# Mutating an antibody Fv against a nucleotidyltransferase domain

The antibody covers a surface with two kinds of chemistry: helices that expose aromatic and methionine side chains, and neighbouring strands and loops rich in carboxylates. The target is a nucleotidyltransferase domain-containing protein from Eubacteriales. All structures and outcomes here are computed predictions, not experimental results.

Target sequence: MFMDEKQQDLIKDFLKKKISPYLIILFGSAARGHLRNNSDIDLAFISNQKLDDYEVFMLSQELADLLNREVDLIDLDKASTVFQAQVLNTGTVIYCSDFARKLRFHALTLKKYTLLNQERECVLKRLEGR

Starting Fv: VH: QVQLQESGPGLVKPSETLSLTCTVSGFSVTSRRWHWVRQAPGKGLEWLGVINPIGSSVYNTPFTSRLTISVDTSKNQFSLKLSSVTAADTAVYYCARRENGLFLHWGQGTLVTVSS VL: EIVLTQSPDFQSVTPKEKVTITCRASQSVSKRLHWYQQKPDQSPKLLIKHATTLESGIPSRFSGSGSGTDFTLTINSLEAEDAATYYCQQNKLLPFTFGQGTKLEIK

This is the structural model for those sequences.
Amino acid sequence: MFMDEKQQDLIKDFLKKKISPYLIILFGSAARGHLRNNSDIDLAFISNQKLDDYEVFMLSQELADLLNREVDLIDLDKASTVFQAQVLNTGTVIYCSDFARKLRFHALTLKKYTLLNQERECVLKRLEGR
Amino acid sequence: QVQLQESGPGLVKPSETLSLTCTVSGFSVTSRRWHWVRQAPGKGLEWLGVINPIGSSVYNTPFTSRLTISVDTSKNQFSLKLSSVTAADTAVYYCARRENGLFLHWGQGTLVTVSS
Amino acid sequence: EIVLTQSPDFQSVTPKEKVTITCRASQSVSKRLHWYQQKPDQSPKLLIKHATTLESGIPSRFSGSGSGTDFTLTINSLEAEDAATYYCQQNKLLPFTFGQGTKLEIK
């Protein structure tokens, strides 16, 4: 089951007003069309506003009240390269106000992810005795 | 099916650091938020804090100076360190995961006694 | 922080009796109030979610009511296996908080 347009509009309007993000990505089961009754909604965002973890968590709780559903809200800019790559690969962009910035972020994430894989490949080859 | 298992020493000396690990099965530790809750003997439940998938933590106010929650992705574990412990920190410590905003998944709990 | 105050702290009850446990919040939690059961040496178990909704697999003798600041858990025909400690819990605001607990014993 996919998230309906009304719910997406509530998410976008709320987050735009509160933190002015340039990117909002829906990920997890909702992004894959596997949203169950009362499943958590997984959201990632990037904003220029510096938010501490308490502030992000409180925003998630306010948004959950608005949607009558639990929300997991993640500052993607603070996430690990692996997590960023996973969200970009499997998520659905529901809002983007700066496409060029998104492309640069995506490219940088892919570059970092590729470098990480090259380092792992080198270690794995040494362990295999190749 | 999510399974959670606490581990660590059952006895800690006062002023030292209490250190516990929760091993996660059935989910990647990086895919959800993970919680610690404790219960002093004969007392109620006390929420300690949460760590999110990016490794950022939110702690209950009394613990902000002493508590660290962290994640080890290579071992699929998250952990708790509570510094400068006193007898008041003697409790059963639970790791837990929320599903649909509710604590549905709990470890079995591990008793930690703070005593000389 | 939102303080949850349960009443009573302790109750000795006869099987088949109706039991009522209350939880009062220091400020509104709307319906973000949940009930857990904890038996000795066990982890807490969710009974009632969102004040009134029975969790899957929980016997229908359990019910919940309330919204805002005043909530009630009811056991409509107590069974021996219901001897446990019961906690209300709010997830409206951080820090998440639990009531002090209500211990039920069979007597």

Numbering is sequential along each chain. Binder residues are labelled heavy or light; all others belong to the target. Each variant is built on, and compared with, the best design so far, called the reference.

## Light leucine 93 to phenylalanine

Swap in phenylalanine at light 93 and the Fv is predicted to bind much like the reference. Light Leu93, in CDR-L3, rests against target Met58, whereas the ring only grazes it. The extra hydrophobic bulk apparently goes unused, and leucine stays.

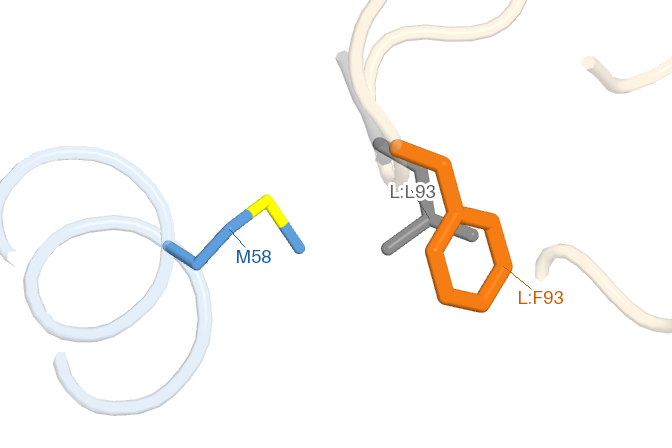
Light leucine 93 to phenylalanine beside Met58, with the old side chain gray, the new one orange and the target blue. Each close-up shows one of several predicted models, with close polar atoms joined by dashes; the discussion ignores those that don't recur across predictions.

## Heavy arginine 32 to asparagine

With asparagine at heavy 32, the modelled Fv underperforms the reference. The CDR-H1 arginine forms a salt bridge with Asp42 on a target strand. The variant cannot be placed reliably, so it is unclear whether the cost lies in losing arginine or in accommodating asparagine. The mutation is dropped.

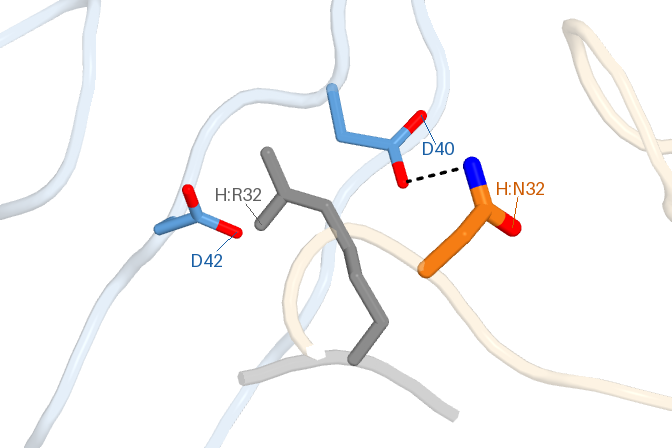
Heavy arginine 32 to asparagine, with target Asp40 and Asp42.

## Heavy arginine 33 to tyrosine

What tyrosine at heavy 33 does to predicted binding is essentially nothing. This CDR-H1 arginine lies against Phe57 and pairs with Asp72. Tyrosine packs against both and hydrogen-bonds to the Leu73 backbone.

Elsewhere, heavy Val50 gains packing with Phe57, and heavy Arg98 with Gln61 and Glu70, while heavy Asn100 leaves Asn38 and light Asn91 loses its backbone bond to Gln61. Gains and losses seem to cancel, and arginine remains.

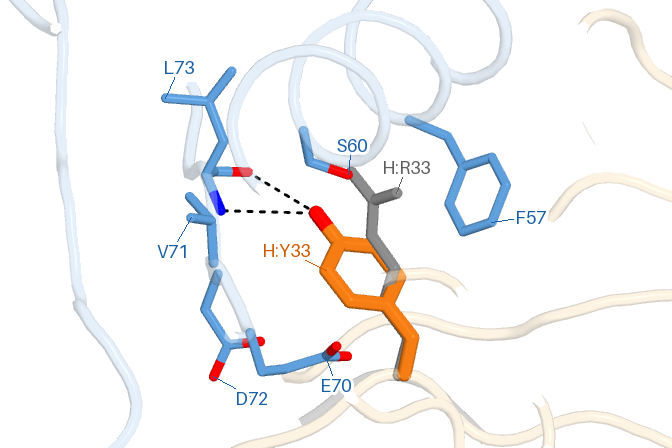
Heavy arginine 33 to tyrosine, with the old binder laid onto the new pose near target Phe57, Asp72 and Leu73.

## Heavy serine 56 to tyrosine

The model says tyrosine at heavy 56 leaves the interface about as strong as before. Serine, in CDR-H2, touches Asp53 and hydrogen-bonds to it. Tyrosine gives up the bond but lies against both Asp53 and Lys78, plausibly an even trade. The reference is unchanged.

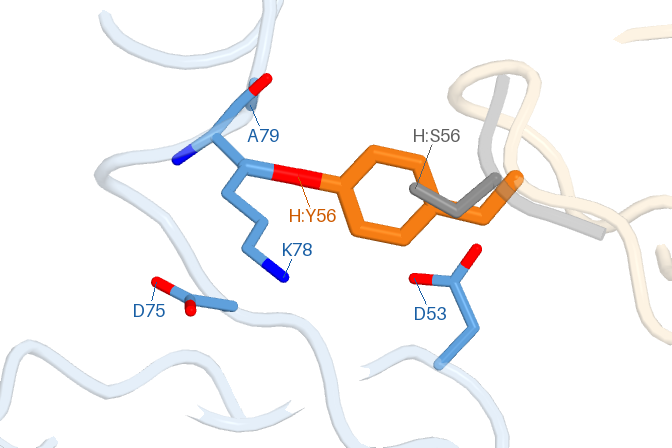
Heavy serine 56 to tyrosine, with target Asp53, Asp75, Lys78 and Ala79.

## Light leucine 94 to glutamate

If glutamate is introduced at light 94, binding is expected to weaken sharply. The CDR-L3 leucine sits on the helical patch of Tyr54, Phe57 and Met58. No dependable pose emerges for glutamate, but a carboxylate there would probably shed water without finding a compensating partner. Leucine is retained.

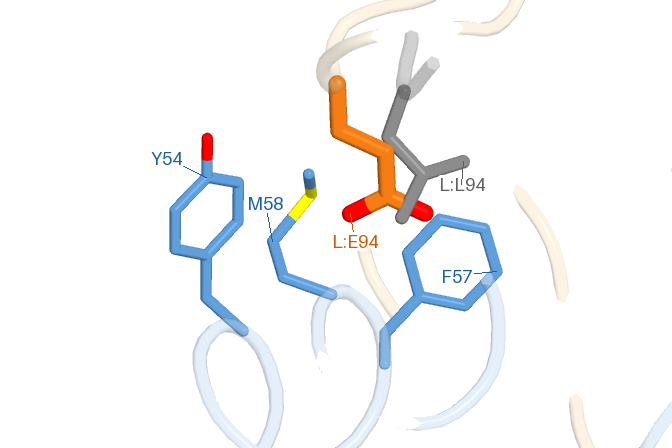
Light leucine 94 to glutamate, with target Tyr54, Phe57 and Met58.

## Heavy arginine 98 to glutamate and light lysine 92 to arginine

Swap in glutamate at heavy 98 and arginine at light 92, and the Fv ends up a weaker predicted binder. In the reference, heavy Arg98 in CDR-H3 forms a salt bridge with Glu70, as light Lys92 in CDR-L3 does with Asp65. The variant's geometry is uncertain. Repulsion between the new glutamate and Glu70 is a reasonable suspect, although the two mutations are not separated. Neither is kept.

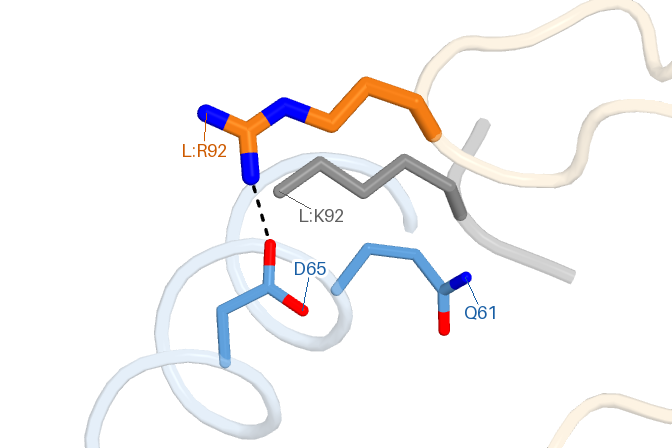
Light lysine 92 to arginine, with target Gln61 and Asp65.

## Heavy glutamate 99 to arginine and glycine 101 to proline

With arginine at heavy 99 and proline at heavy 101, computed binding matches the reference. Within CDR-H3, neither side chain at heavy 99 engages the target consistently, while proline settles against Glu70, which glycine only brushed. The added packing brings no evident net benefit, and the pair is set aside.

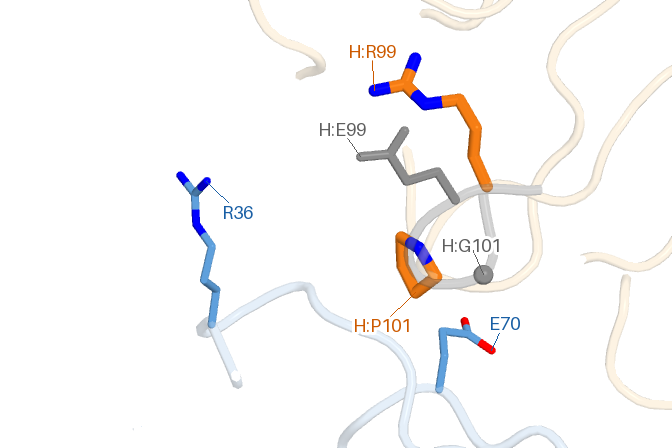
Heavy glycine 101 to proline and glutamate 99 to arginine, with target Arg36 and Glu70.

## Light asparagine 91 to aspartate and leucine 94 to valine

What aspartate at light 91 and valine at light 94 do to predicted binding is improve it. In CDR-L3, the backbone hydrogen bond from light 91 to Gln61 fades to a glancing contact. Valine keeps the packing with Tyr54 and Met58, loses Phe57 in this pose, and adds a backbone hydrogen bond to Tyr54.

Meanwhile, heavy Arg33 gains a salt bridge with Glu70 and hydrogen bonds to Gln61 and the Val71 backbone. The Fv may be seating differently, though neither mutation can take the credit alone. Both enter the reference.

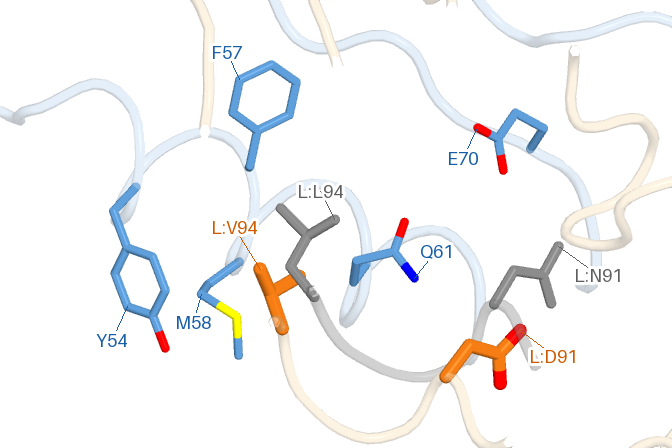
Light leucine 94 to valine and asparagine 91 to aspartate, with target Tyr54, Phe57, Met58, Gln61 and Glu70.

## Heavy asparagine 52 to valine and arginine 97 to asparagine

The model says valine at heavy 52 with asparagine at heavy 97 greatly weakens the interface. In the reference, heavy Asn52 in CDR-H2 leans on Ile74, and heavy Arg97 in CDR-H3 makes a salt bridge to Asp40. Losing that charge pair could hurt, as could a branched side chain beside Ile74, but there is no trustworthy pose to consult. Both mutations are discarded.

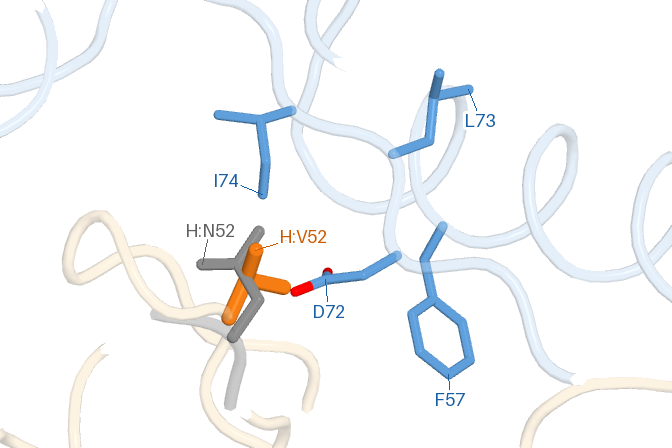
Heavy asparagine 52 to valine, with target Phe57, Asp72, Leu73 and Ile74.

## Heavy leucine 102 to glycine

If glycine is introduced at heavy 102, binding is predicted to improve. Neither residue at this CDR-H3 position holds a contact with the target, and light Arg32 even loses its salt bridge to Asp65, so the contacts do not explain the gain. Glycine might let the loop adopt a more comfortable conformation. This variant becomes the reference.

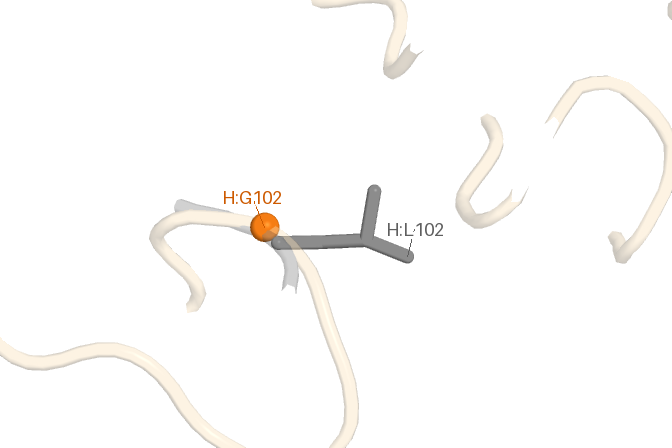
Heavy leucine 102 to glycine, with no target residue near enough to draw.

## Heavy serine 31 to asparagine and proline 53 to valine

Swap in asparagine at heavy 31 and valine at heavy 53, and modelled binding ends up about where it was. CDR-H1 loses a faint contact with Asp42, while the CDR-H2 valine packs against Ile74 and Phe83, which proline only skimmed. That hydrophobic match yields no overall advantage, and neither mutation is carried forward.

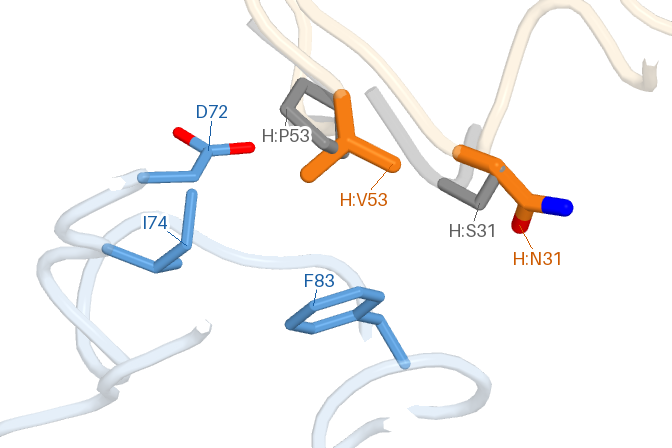
Heavy proline 53 to valine and serine 31 to asparagine, with target Asp72, Ile74 and Phe83.

## Heavy threonine 30 to leucine

With leucine at heavy 30, the Fv is predicted to match the reference. Neither side chain at this CDR-H1 position has a lasting target contact, which probably explains the indifference. Heavy Asn100 picks up packing with Arg69, to no apparent effect. Threonine stays.

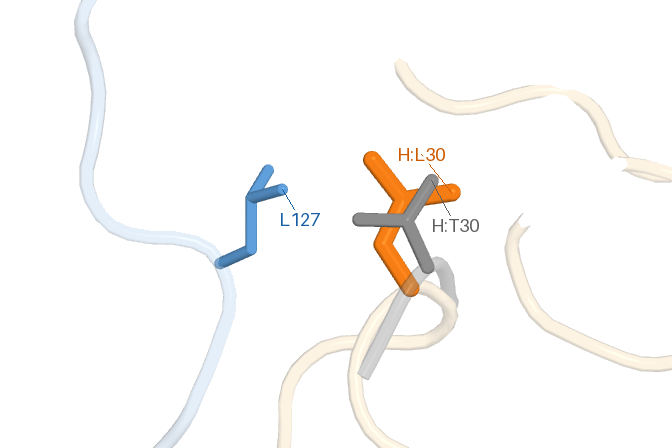
Heavy threonine 30 to leucine, with target Leu127.

## Heavy arginine 98 to glutamine

What glutamine at heavy 98 does to computed binding is next to nothing. Arginine's packing and salt bridge with Glu70 give way to a hydrogen bond. Heavy Asn100 also packs against Glu70 and bonds to its backbone, and light Leu93 gains contact with Met58. A neutral donor therefore seems sufficient at heavy 98, although the reference keeps arginine.

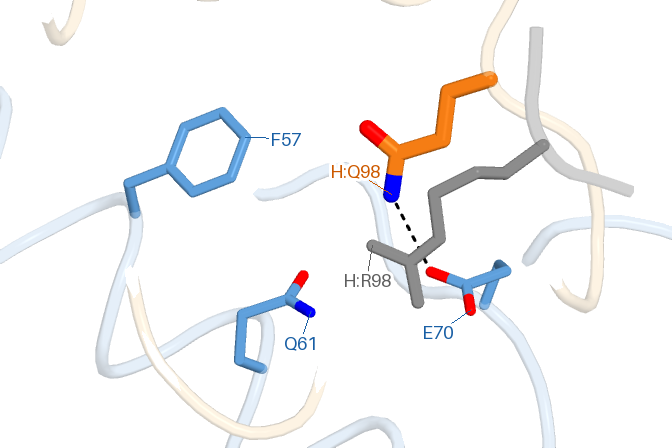
Heavy arginine 98 to glutamine, with target Phe57, Gln61 and Glu70.

## Heavy arginine 32 to serine and serine 57 to threonine

The model says serine at heavy 32 with threonine at heavy 57 strengthens the interface. Heavy Arg32, now paired with Asp40, gives up its salt bridge, and serine only brushes Asp40 and Asp72. In CDR-H2, heavy 57 keeps its backbone hydrogen bond to Asp53.

These contacts neither account for the gain nor assign it to one mutation. They do suggest that, despite the earlier asparagine result, heavy 32 needs no positive charge in this background. Both mutations join the reference.

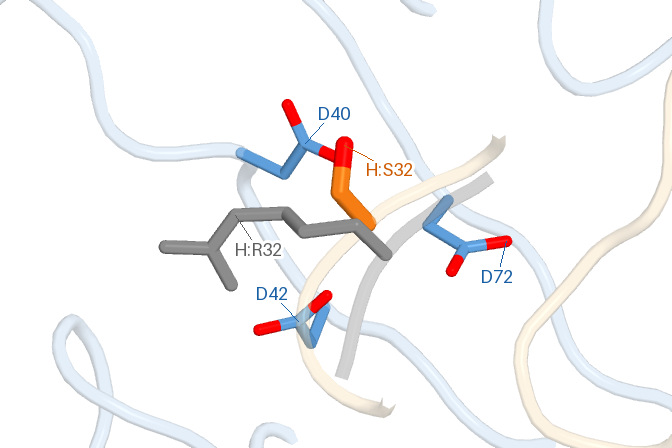
Heavy arginine 32 to serine, with target Asp40, Asp42 and Asp72.

## Heavy asparagine 100 to glycine

If glycine is introduced at heavy 100, binding is expected to stay about the same. The CDR-H3 asparagine grazes Asn68, Arg69 and Glu70. Glycine instead bonds through its backbone to Asp40, and light Ser30 gains a hydrogen bond to Asp65. These may simply replace bonds to water, and the reference stands.

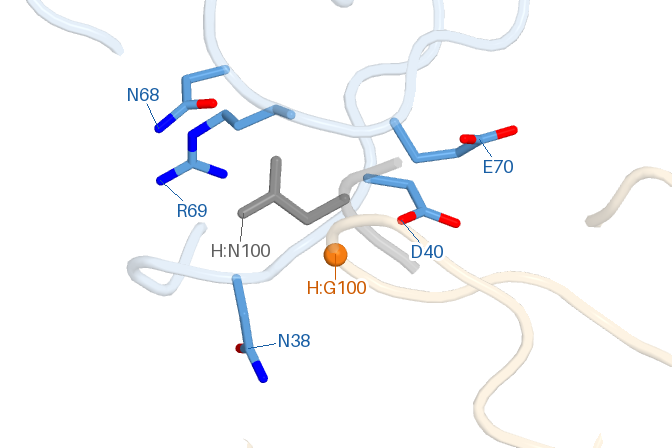
Heavy asparagine 100 to glycine, with target Asn38, Asp40, Asn68, Arg69 and Glu70.

## The resulting design and what the target favors

The best design carries light asparagine 91 to aspartate, light leucine 94 to valine, heavy leucine 102 to glycine, heavy arginine 32 to serine and heavy serine 57 to threonine. It is predicted to bind far better than the start, and its interface is modelled with confidence.

Final Fv: VH: QVQLQESGPGLVKPSETLSLTCTVSGFSVTSSRWHWVRQAPGKGLEWLGVINPIGSTVYNTPFTSRLTISVDTSKNQFSLKLSSVTAADTAVYYCARRENGGFLHWGQGTLVTVSS VL: EIVLTQSPDFQSVTPKEKVTITCRASQSVSKRLHWYQQKPDQSPKLLIKHATTLESGIPSRFSGSGSGTDFTLTINSLEAEDAATYYCQQDKLVPFTFGQGTKLEIK

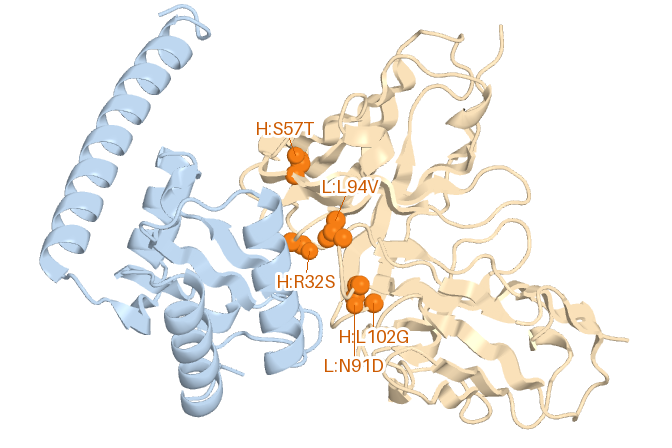
The whole final complex, with the target pale blue, the binder pale orange and the side chains that differ from the start as orange spheres.

The predictions favor nonpolar cover for the target's hydrophobic patches. In the final pose, light Val94 meets Tyr54, Phe57 and Met58, while light Phe96, heavy Val50 and heavy Val58 also gather around Phe57. Heavy Ile54 covers Ile74, Lys78, Ala79 and Phe83.

Opposite the acidic residues, they favor well-placed cations and hydrogen-bond donors. Heavy Arg33 links Ser60, Gln61, Glu70 and the Val71 backbone, heavy Arg97 pairs with Asp40, and heavy Arg98 pairs with Glu70. Heavy Ser56 and the backbone of heavy Thr57 hold Asp53. Not every charge appears necessary: glutamine serves at heavy 98, as does tyrosine at heavy 33 in the starting background. Away from direct contact, glycine is preferred to leucine at heavy 102.

The predictions argue against glutamate at light 94 and asparagine at heavy 32. They also disfavor two pairs, heavy Val52 with heavy Asn97 and heavy Glu98 with light Arg92. Larger side chains at light 93, heavy 56 and heavy 30 are tolerated but bring no predicted gain.